# Interface edits in a minibinder against an Actinomycetota nucleotidase

The starting binder, 69 residues long, covers an exposed strand of an Actinomycetota nucleotidase, together with a neighbouring helix and loops. The target sequence may be one domain of the enzyme.

Target: MRLGIDLDGVVANFNAGWMRRYNDEYGTDLKPEMVHSWDAFVPLTRFDTNAEFWEWAQNAGGRGLFRDLPLYPDALESLTRLSGAHKIVIITTKPRWATAETFAWIADNEIPTREVHITRRKWEVDCDVYLDDGPHNLDSLVLERPDRTVCRFIRPWNEPVPGAIDVDSWDIFETLVNGRFS

Starting binder: MKISDDLSEDDHVFGLPIKKNKKGKLVFLIIEKPNGEIYLKKYDGEKITKISEKPLSYKEAKAKALSLA

Co-folded model of the target and the binder:
């Protein structure tokens, strides 16, 4: 099967990544567990707008924010096992300035994929199963691909989506994929 | 790291990771614009540079990327 896998919030721990840089810069102690809603940057930071957050993120030092994101636990092991029987297709939405950083991150972490898409229209990439954490992406995938399996990776910042299957771990996702098609 | 001048958030970027070179990862980017035009670029681990001046088909872009690998 073709497995359409999101990066940020599923494989790449975006909140841990930007919070580490933010904490180092401003002497704070933000933790990813503090995020309870989508785009919660203003309540947690000294920025007045989401646009200020993204301008800061774009100008983060070093190799860039999106190149230095940590992995979620179990994500790489599960993707590696799944890649033995399925094709891993990365489908991610990114700011335009993050394109090169994203490909570098995929290579640096040895993500077991040979097919990467950066797009806002995820349903245009034909997959048998989709895994995503983003409410907008889940809504559009269920709407535009009602004949496909759409999985929500449960996170504190998302809610159940009618027509999407909830998964709370990589183990449950593997069981669903292998049980459905083995 | 350099932001690509021609990429927008409405583009569909399809990456072909061909090989690792001495400067990092070599990735060919097939970029579909909202009007349906397709262009080929490469990422060499530092910057994205243009390969095609004219629109290509998906098949032509992929074949050209493989020939340059």
């Amino acid at each position: 099967m073709r497995l359409g896998i999101d990066l940020d919030g599923v494989v790449a721990n975006f909140n841990a990544g930007w919070m580490r840089r933010y904490n180092d810069e401003y002497g704070t102690d933000l933790k990813p567990e503090m995020v309870h809603s989508w785009d919660a940057f203003v309540p947690l930071t000294r920025f007045d707008t989401n646009a200020e957050f993204w301008e800061w993120a774009q100008n983060a030092g070093g190799r860039g924010l999106f190149r230095d994101l940590p992995l979620y636990p179990d994500a790489l092991e599960s993707l590696t096992r799944l890649s033995g029987a399925h094709k891993i297709v990365i489908i991610t939405t990114k700011p335009r300035w993050a394109t090169a950083e994203t490909f570098a991150w995929i290579a640096d972490n040895e993500i077991p994929t040979r097919e990467v898409h950066i797009t806002r229209r995820k349903w245009e990439v034909d997959c048998d199963v989709y895994l995503d954490d983003g409410p907008h992406n889940l809504d559009s995938l269920v709407l535009e691909r009602p004949d496909r399996t759409v999985c929500r990776f449960i996170r504190p910042w998302n809610e159940p989506v009618p027509g999407a299957i909830d998964v709370d771990s990589w183990d449950i996702f593997e069981t669903l994929v292998n049980g459905r098609f083995s | 790291m350099k932001i690509s001048d021609d990429l927008s958030e409405d583009d569909h970027v399809f990456g072909l990771p061909i090989k690792k070179n001495k400067k990092g990862k070599l990735v060919f980017l097939i970029i579909e614009k909202p009007n349906g035009e397709i262009y080929l670029k490469k990422y060499d681990g530092e910057k994205i540079t243009k390969i095609s001046e004219k629109p290509l088909s998906y098949k032509e872009a992929k074949a050209k990327a493989l020939s340059l690998a």

All structures and binding effects here, however plausible, are computed rather than measured.

Binder V13 and G15 form backbone hydrogen bonds with target I118 and V116, pairing the two strands. Binder V13, V27, L29 and Y43 gather around target F103, while binder E9 and D10 form salt bridges with target R120. Each variant is made from, and compared with, the running best, initially this design.

## M1->N, L7->A, H12->V

Binder M1 rests on target A100 and E101, and L7 on target T99. Binder H12 hydrogen-bonds to target H117 and touches target T119. Replacing all three is predicted to be harmful. The variant has no reliable placement, so the loss cannot be traced to one edit.

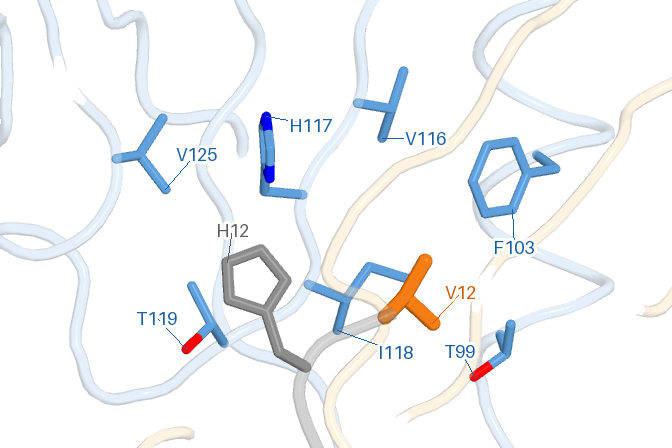
H12->V near target H117 and T119, with the old side chain gray, the new one orange and target residues blue. In every panel, a dashed line is a polar contact in that particular model; the text goes by what most predictions agree on, which may be fewer bonds.

## F14->V, P17->V

On the binder's pairing strand, F14 lies against target E115 and H117, and P17 grazes target R114. With valine at both, the design is less likely to bind, by the model. Its position is uncertain, leaving no contacts to explain why.

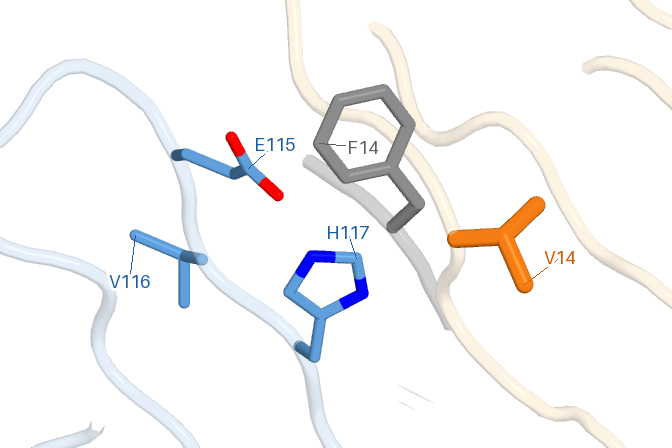
F14->V, laid onto the earlier pose, beside target E115, V116 and H117.

## S4->K, G15->P, L16->I

Binder S4 brushes target R96, G15 bonds to the backbone of target V116, and L16 has no stable contact. The edits are predicted to be harmful. No dependable pose emerges, but proline lacks a backbone amide hydrogen and may disrupt strand pairing.

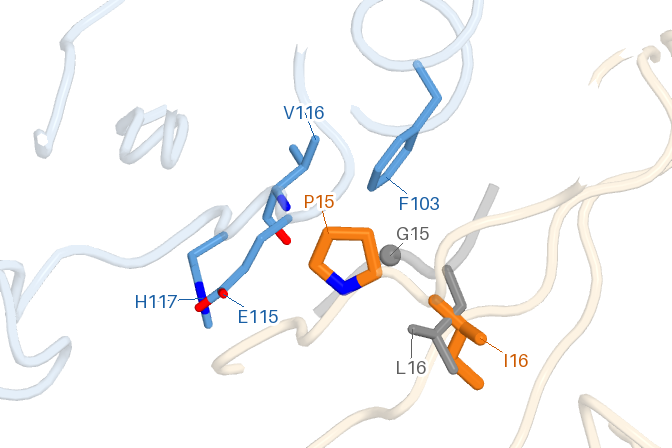
G15->P and L16->I, laid onto the earlier pose, near target F103 and V116.

## E9->F, V13->F, L29->V

Binder E9 touches target P95 and pairs with target R120, while V13 and L29 flank target F103. By the model, this variant is less likely to bind. Its geometry is unresolved; enlarging one neighbour of target F103 while shrinking another may spoil the fit.

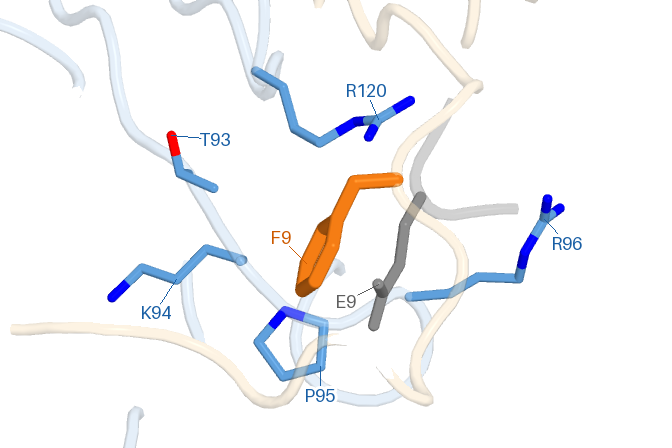
E9->F near target P95, R96 and R120.

## Y58->Q, A69->L

Neither Y58, in the binder's second helix, nor its terminal A69 consistently touches the target. These edits are predicted to be harmless but bring no gain, and are not kept. The new residues also lack steady contacts, which probably explains the tie.

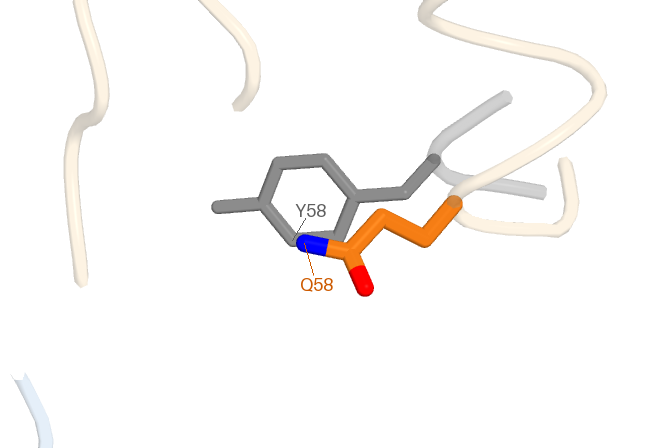
Y58->Q, with no target residue close enough to draw.

## H12->I, L29->R, Y43->H

Binder H12 hydrogen-bonds to target H117, L29 touches target F103, and Y43 covers target A100 and F103. The combination is predicted to be harmful. The pose is uncertain, though isoleucine cannot make a side-chain hydrogen bond, and arginine may sit poorly in a nonpolar cluster.

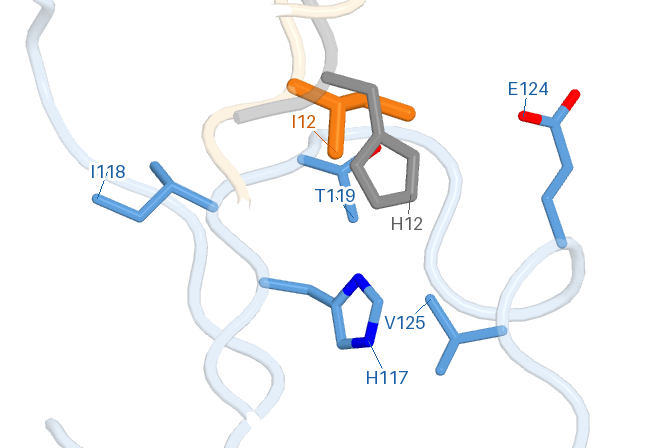
H12->I, laid onto the earlier pose, near target H117 and T119.

## M1->S, D10->Q, Y43->R

Binder M1 lies on target A100 and E101, D10 pairs with target R120, and Y43 meets target A100 and F103. Binding becomes less likely, by the model. No trustworthy placement results; losing the acid, the nonpolar surface or both could be responsible.

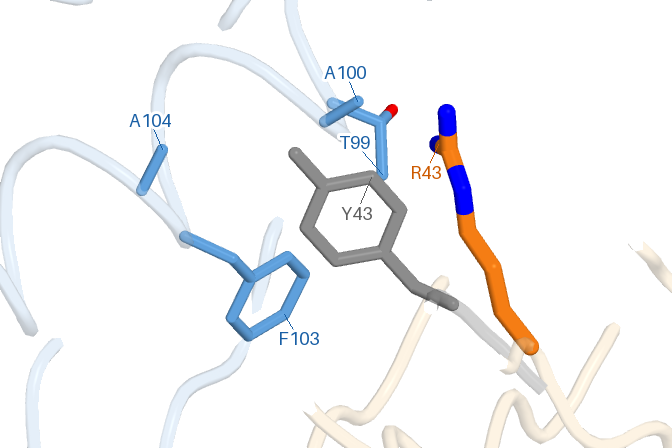
Y43->R beside target T99, A100, F103 and A104.

## S4->I, L7->F, E9->Y

Binder S4 skims target R96, L7 rests on target T99, and E9 engages target P95 and R120. These bulkier replacements are predicted to be harmful. Crowding against the target loop is possible, but no reliable pose confirms it.

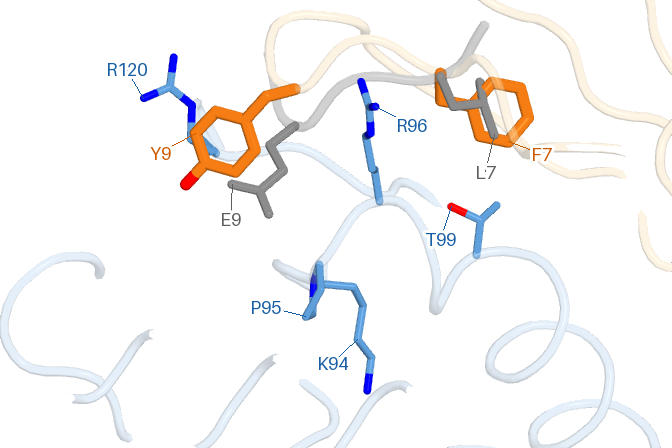
E9->Y and L7->F near target P95, R96, T99 and R120.

## G15->F, L29->Y

Binder G15 pairs with target V116, and L29 leans on target F103. With two added rings, the variant is less likely to bind, by the model. Its contacts are unresolved, though there may be little room for a side chain where glycine sat.

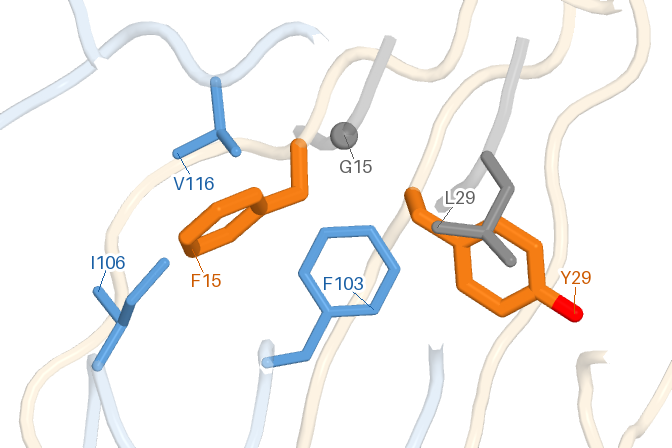
G15->F and L29->Y near target F103, I106 and V116.

## M1->R, F14->G

Binder M1 contacts target A100 and E101, and binder F14 covers target E115 and H117. This pair is predicted to be harmful. Placement is doubtful; glycine removes all side-chain packing and may also loosen the strand.

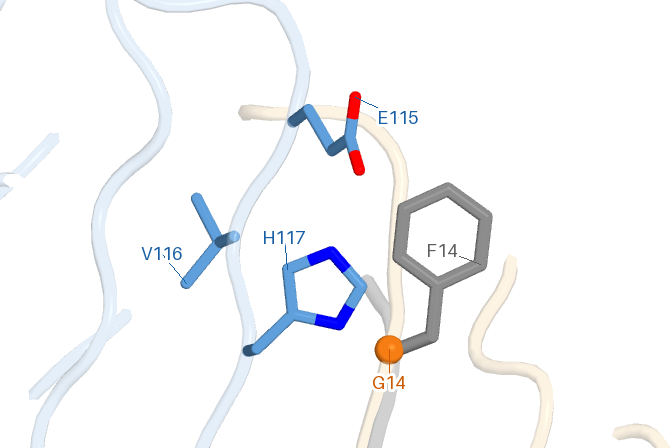
F14->G opposite target E115, V116 and H117.

## E9->K, L29->Y

Binder E9 forms a salt bridge with target R120, and L29 touches target F103. The edits are predicted to be harmless, and the starting design remains the running best. Although the pose is uncertain, the tie suggests that this salt bridge is dispensable, and that G15->F was the main liability when it accompanied L29->Y.

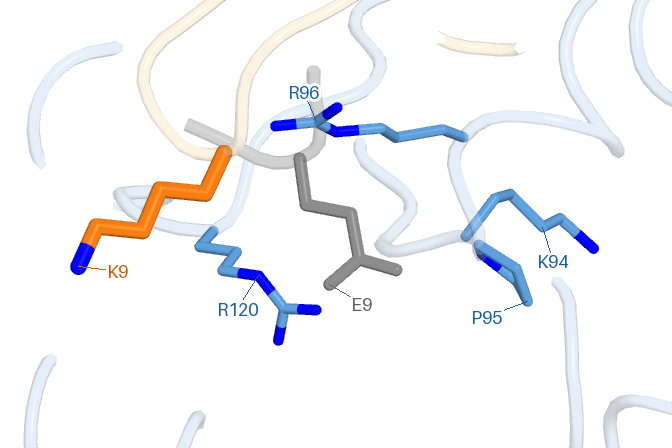
E9->K near target K94, P95, R96 and R120.

## E9->Q, V13->K

Binder E9 contacts target P95 and R120, while V13 touches target F103 and pairs with target I118. By the model, the result is less likely to bind. No firm pose is available, but a lysine charge beside the target's aromatic ring is a plausible cause.

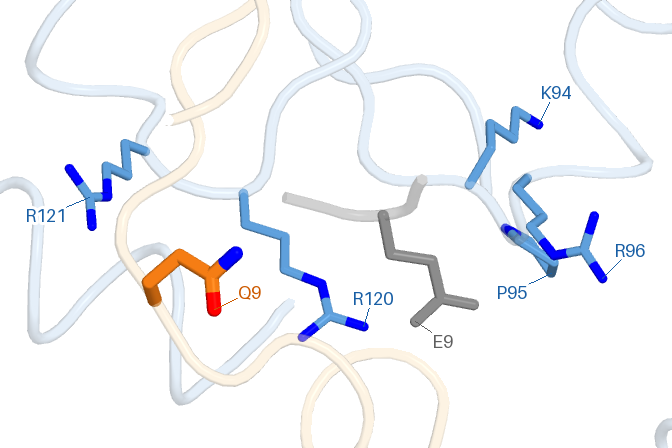
E9->Q, laid onto the earlier pose, near target K94, P95 and R120.

## S4->L, E9->V, V27->M

Binder S4 lightly touches target R96, E9 meets target P95 and R120, and V27 sits against target F103. Together the edits are predicted to be harmful. Without a dependable placement, the cause stays open, and the running best is unchanged.

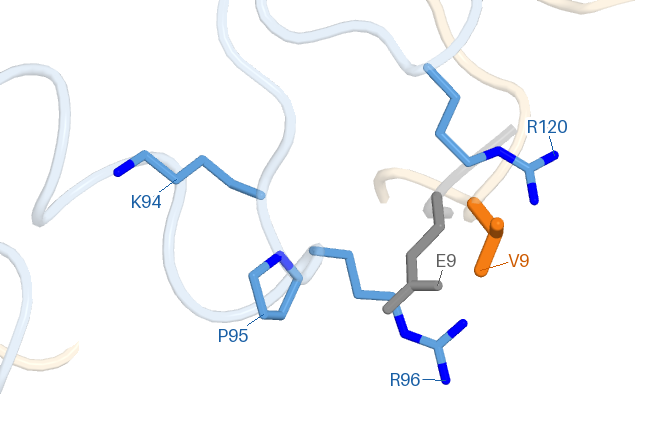
E9->V near target K94, P95, R96 and R120.

## L7->A, F14->H

Binder L7 rests on target T99, and binder F14 on target E115 and H117. The pair is predicted to be helpful, and this variant becomes the running best.

Binder A7 makes a backbone hydrogen bond with target R96, and the unedited D5 gains a salt bridge to the same arginine. Binder H14 only grazes target V116 and H117. The smaller alanine may let the first helix settle against target R96, although neither edit is tested alone.

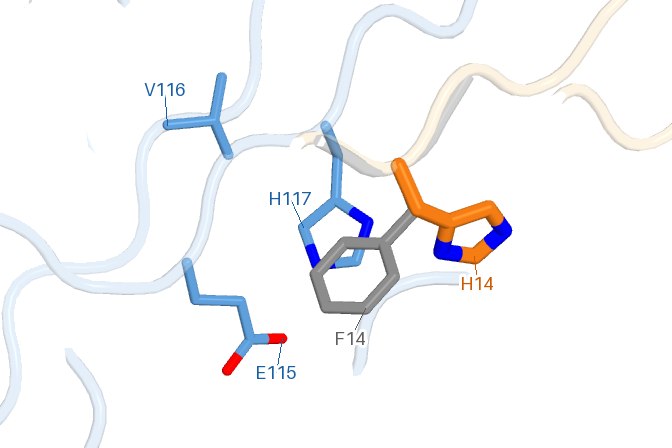
F14->H beside target E115, V116 and H117.

## E9->Q, H14->I

In the running best, binder E9 lies against target R96 and pairs with target R120, while H14 makes only glancing contact with the target strand. The variant is far more likely to bind, by the model, and both edits are carried forward.

The pose shifts. Binder Q9 bonds backbone to backbone with target K94, hydrogen-bonds to target T99 and touches target R96 and I118. Binder I14, a residue well suited to strands, rests on target H117. Binder D5 loses its salt bridge, but K2 reaches target W38, and I3 reaches target W54 and F66. The gain plausibly reflects both the anchored loop and this newly covered aromatic surface, and cannot be divided between the edits.

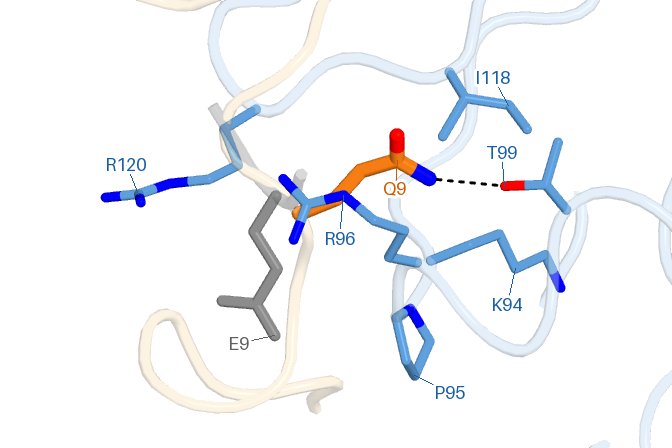
E9->Q among target K94, R96, T99 and I118.

## S4->K, I48->F, L68->K

Binder S4 now brushes target N50 and W54, I48 sits on target T99 and A100, and L68 has no lasting contact. These edits are predicted to be harmful and are dropped.

Binder K4 touches target W54 and F66, forms a salt bridge with target D8 and hydrogen-bonds to target T93. Binder F48 keeps the same partners, and K68 has none. Meanwhile, binder I3 loses target F66, and D5 loses target R120. Burying the lysine's charge may cost more than its bonds repay, or the phenylalanine may fit poorly.

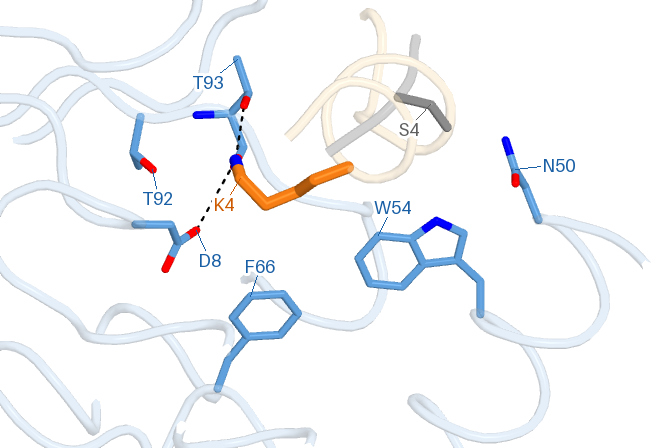
S4->K among target D8, W54, F66 and T93.

## D10->N, P34->E, I48->F

Binder D10 forms a salt bridge with target R120, P34 has no steady partner, and I48 contacts target T99 and A100. By the model, binding is far less likely, so the running best stands.

Binder N10 and E34 make no stable contact, while F48 retains its neighbours. Binder K2, I3 and D5 lose their contacts with target W38, F66 and R120, respectively. Removing the acid that holds target R120 is a likely cause, though I48->F, shared with the previous variant, may contribute.

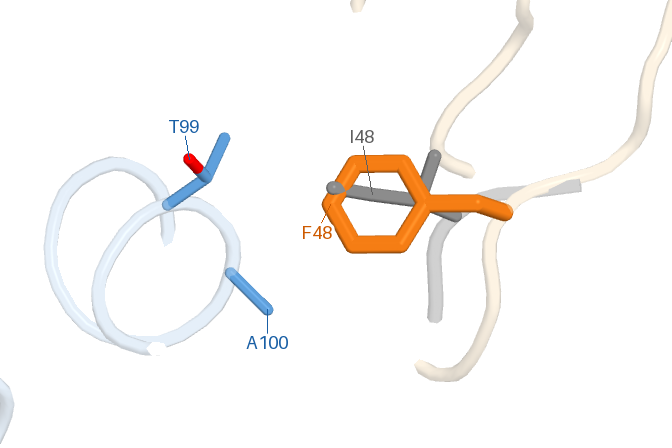
I48->F against target T99 and A100.

## K2->Y, S4->M, S8->A

Binder K2 lies on target W38, S4 skims target N50 and W54, and S8 touches target R120. The set is predicted to be helpful, and all three edits are kept.

Binder Y2 spreads across target W38, D39 and H136, and M4 nestles among target F14, W54, F66, T93 and P95. Binder A8 still touches target R120 and adds a backbone hydrogen bond to it. Binder I3 trades target F66 for target F41 and N50 and gains a backbone hydrogen bond to target W54, while D5 stops packing against target R120. Flexible, uncharged methionine probably suits this largely aromatic pocket better than serine or lysine, although its share of the gain is not isolated.

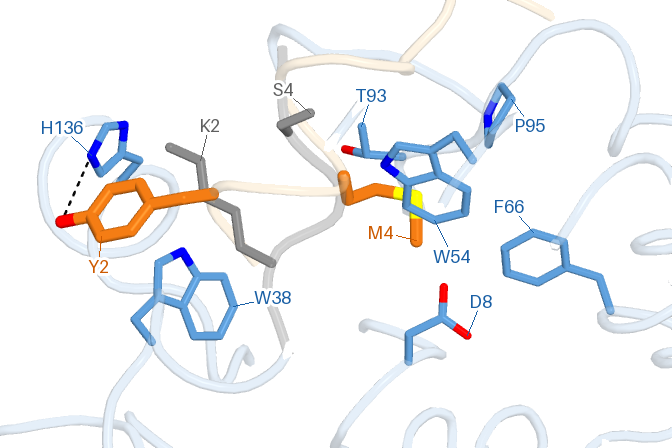
K2->Y and S4->M among target W38, W54, F66, P95 and H136.

## The overall best design

The last variant is the overall best and is far more likely to bind than the start, by the model. It carries K2->Y, S4->M, L7->A, S8->A, E9->Q and F14->I, and its interface is predicted with confidence.

Final binder: MYIMDDAAQDDHVIGLPIKKNKKGKLVFLIIEKPNGEIYLKKYDGEKITKISEKPLSYKEAKAKALSLA

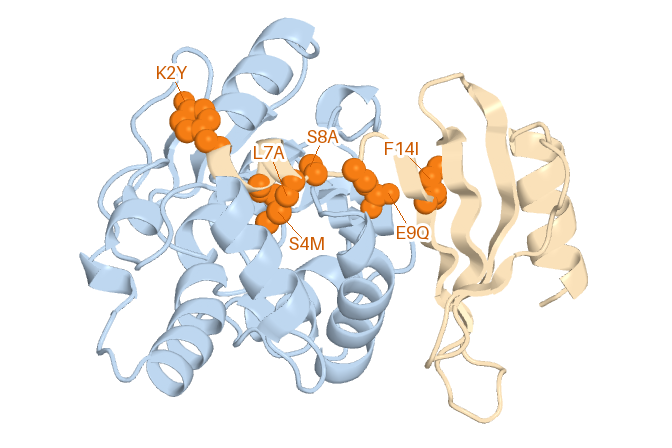
The whole final complex, with the target pale blue, the binder pale orange and side chains that differ from the start as orange spheres.

## What this target wants from a binder

The predictions favor a strand paired with target V116 and I118 through binder G15 and V13. Alongside, histidine at binder position 12 hydrogen-bonds to target H117, and isoleucine at 14 lies against it. Nonpolar or aromatic side chains at binder positions 27, 29, 43 and 48 cover the helix bearing target A100 and F103.

In the binder's first helix, they favor an aromatic residue at 2, hydrophobic residues at 3 and 4 for the surface around target W38, W54 and F66, and a small residue at 7. In the following loop, they favor alanine at 8, a neutral hydrogen-bonding glutamine at 9 and an acid at 10 facing target R120.

They argue against proline or a bulky ring at binder position 15, glycine at 14, lysine at 4, loss of the acid at 10, phenylalanine at 48 and positive charges beside target F103. Because every variant combines edits, each of these single-position preferences remains an inference.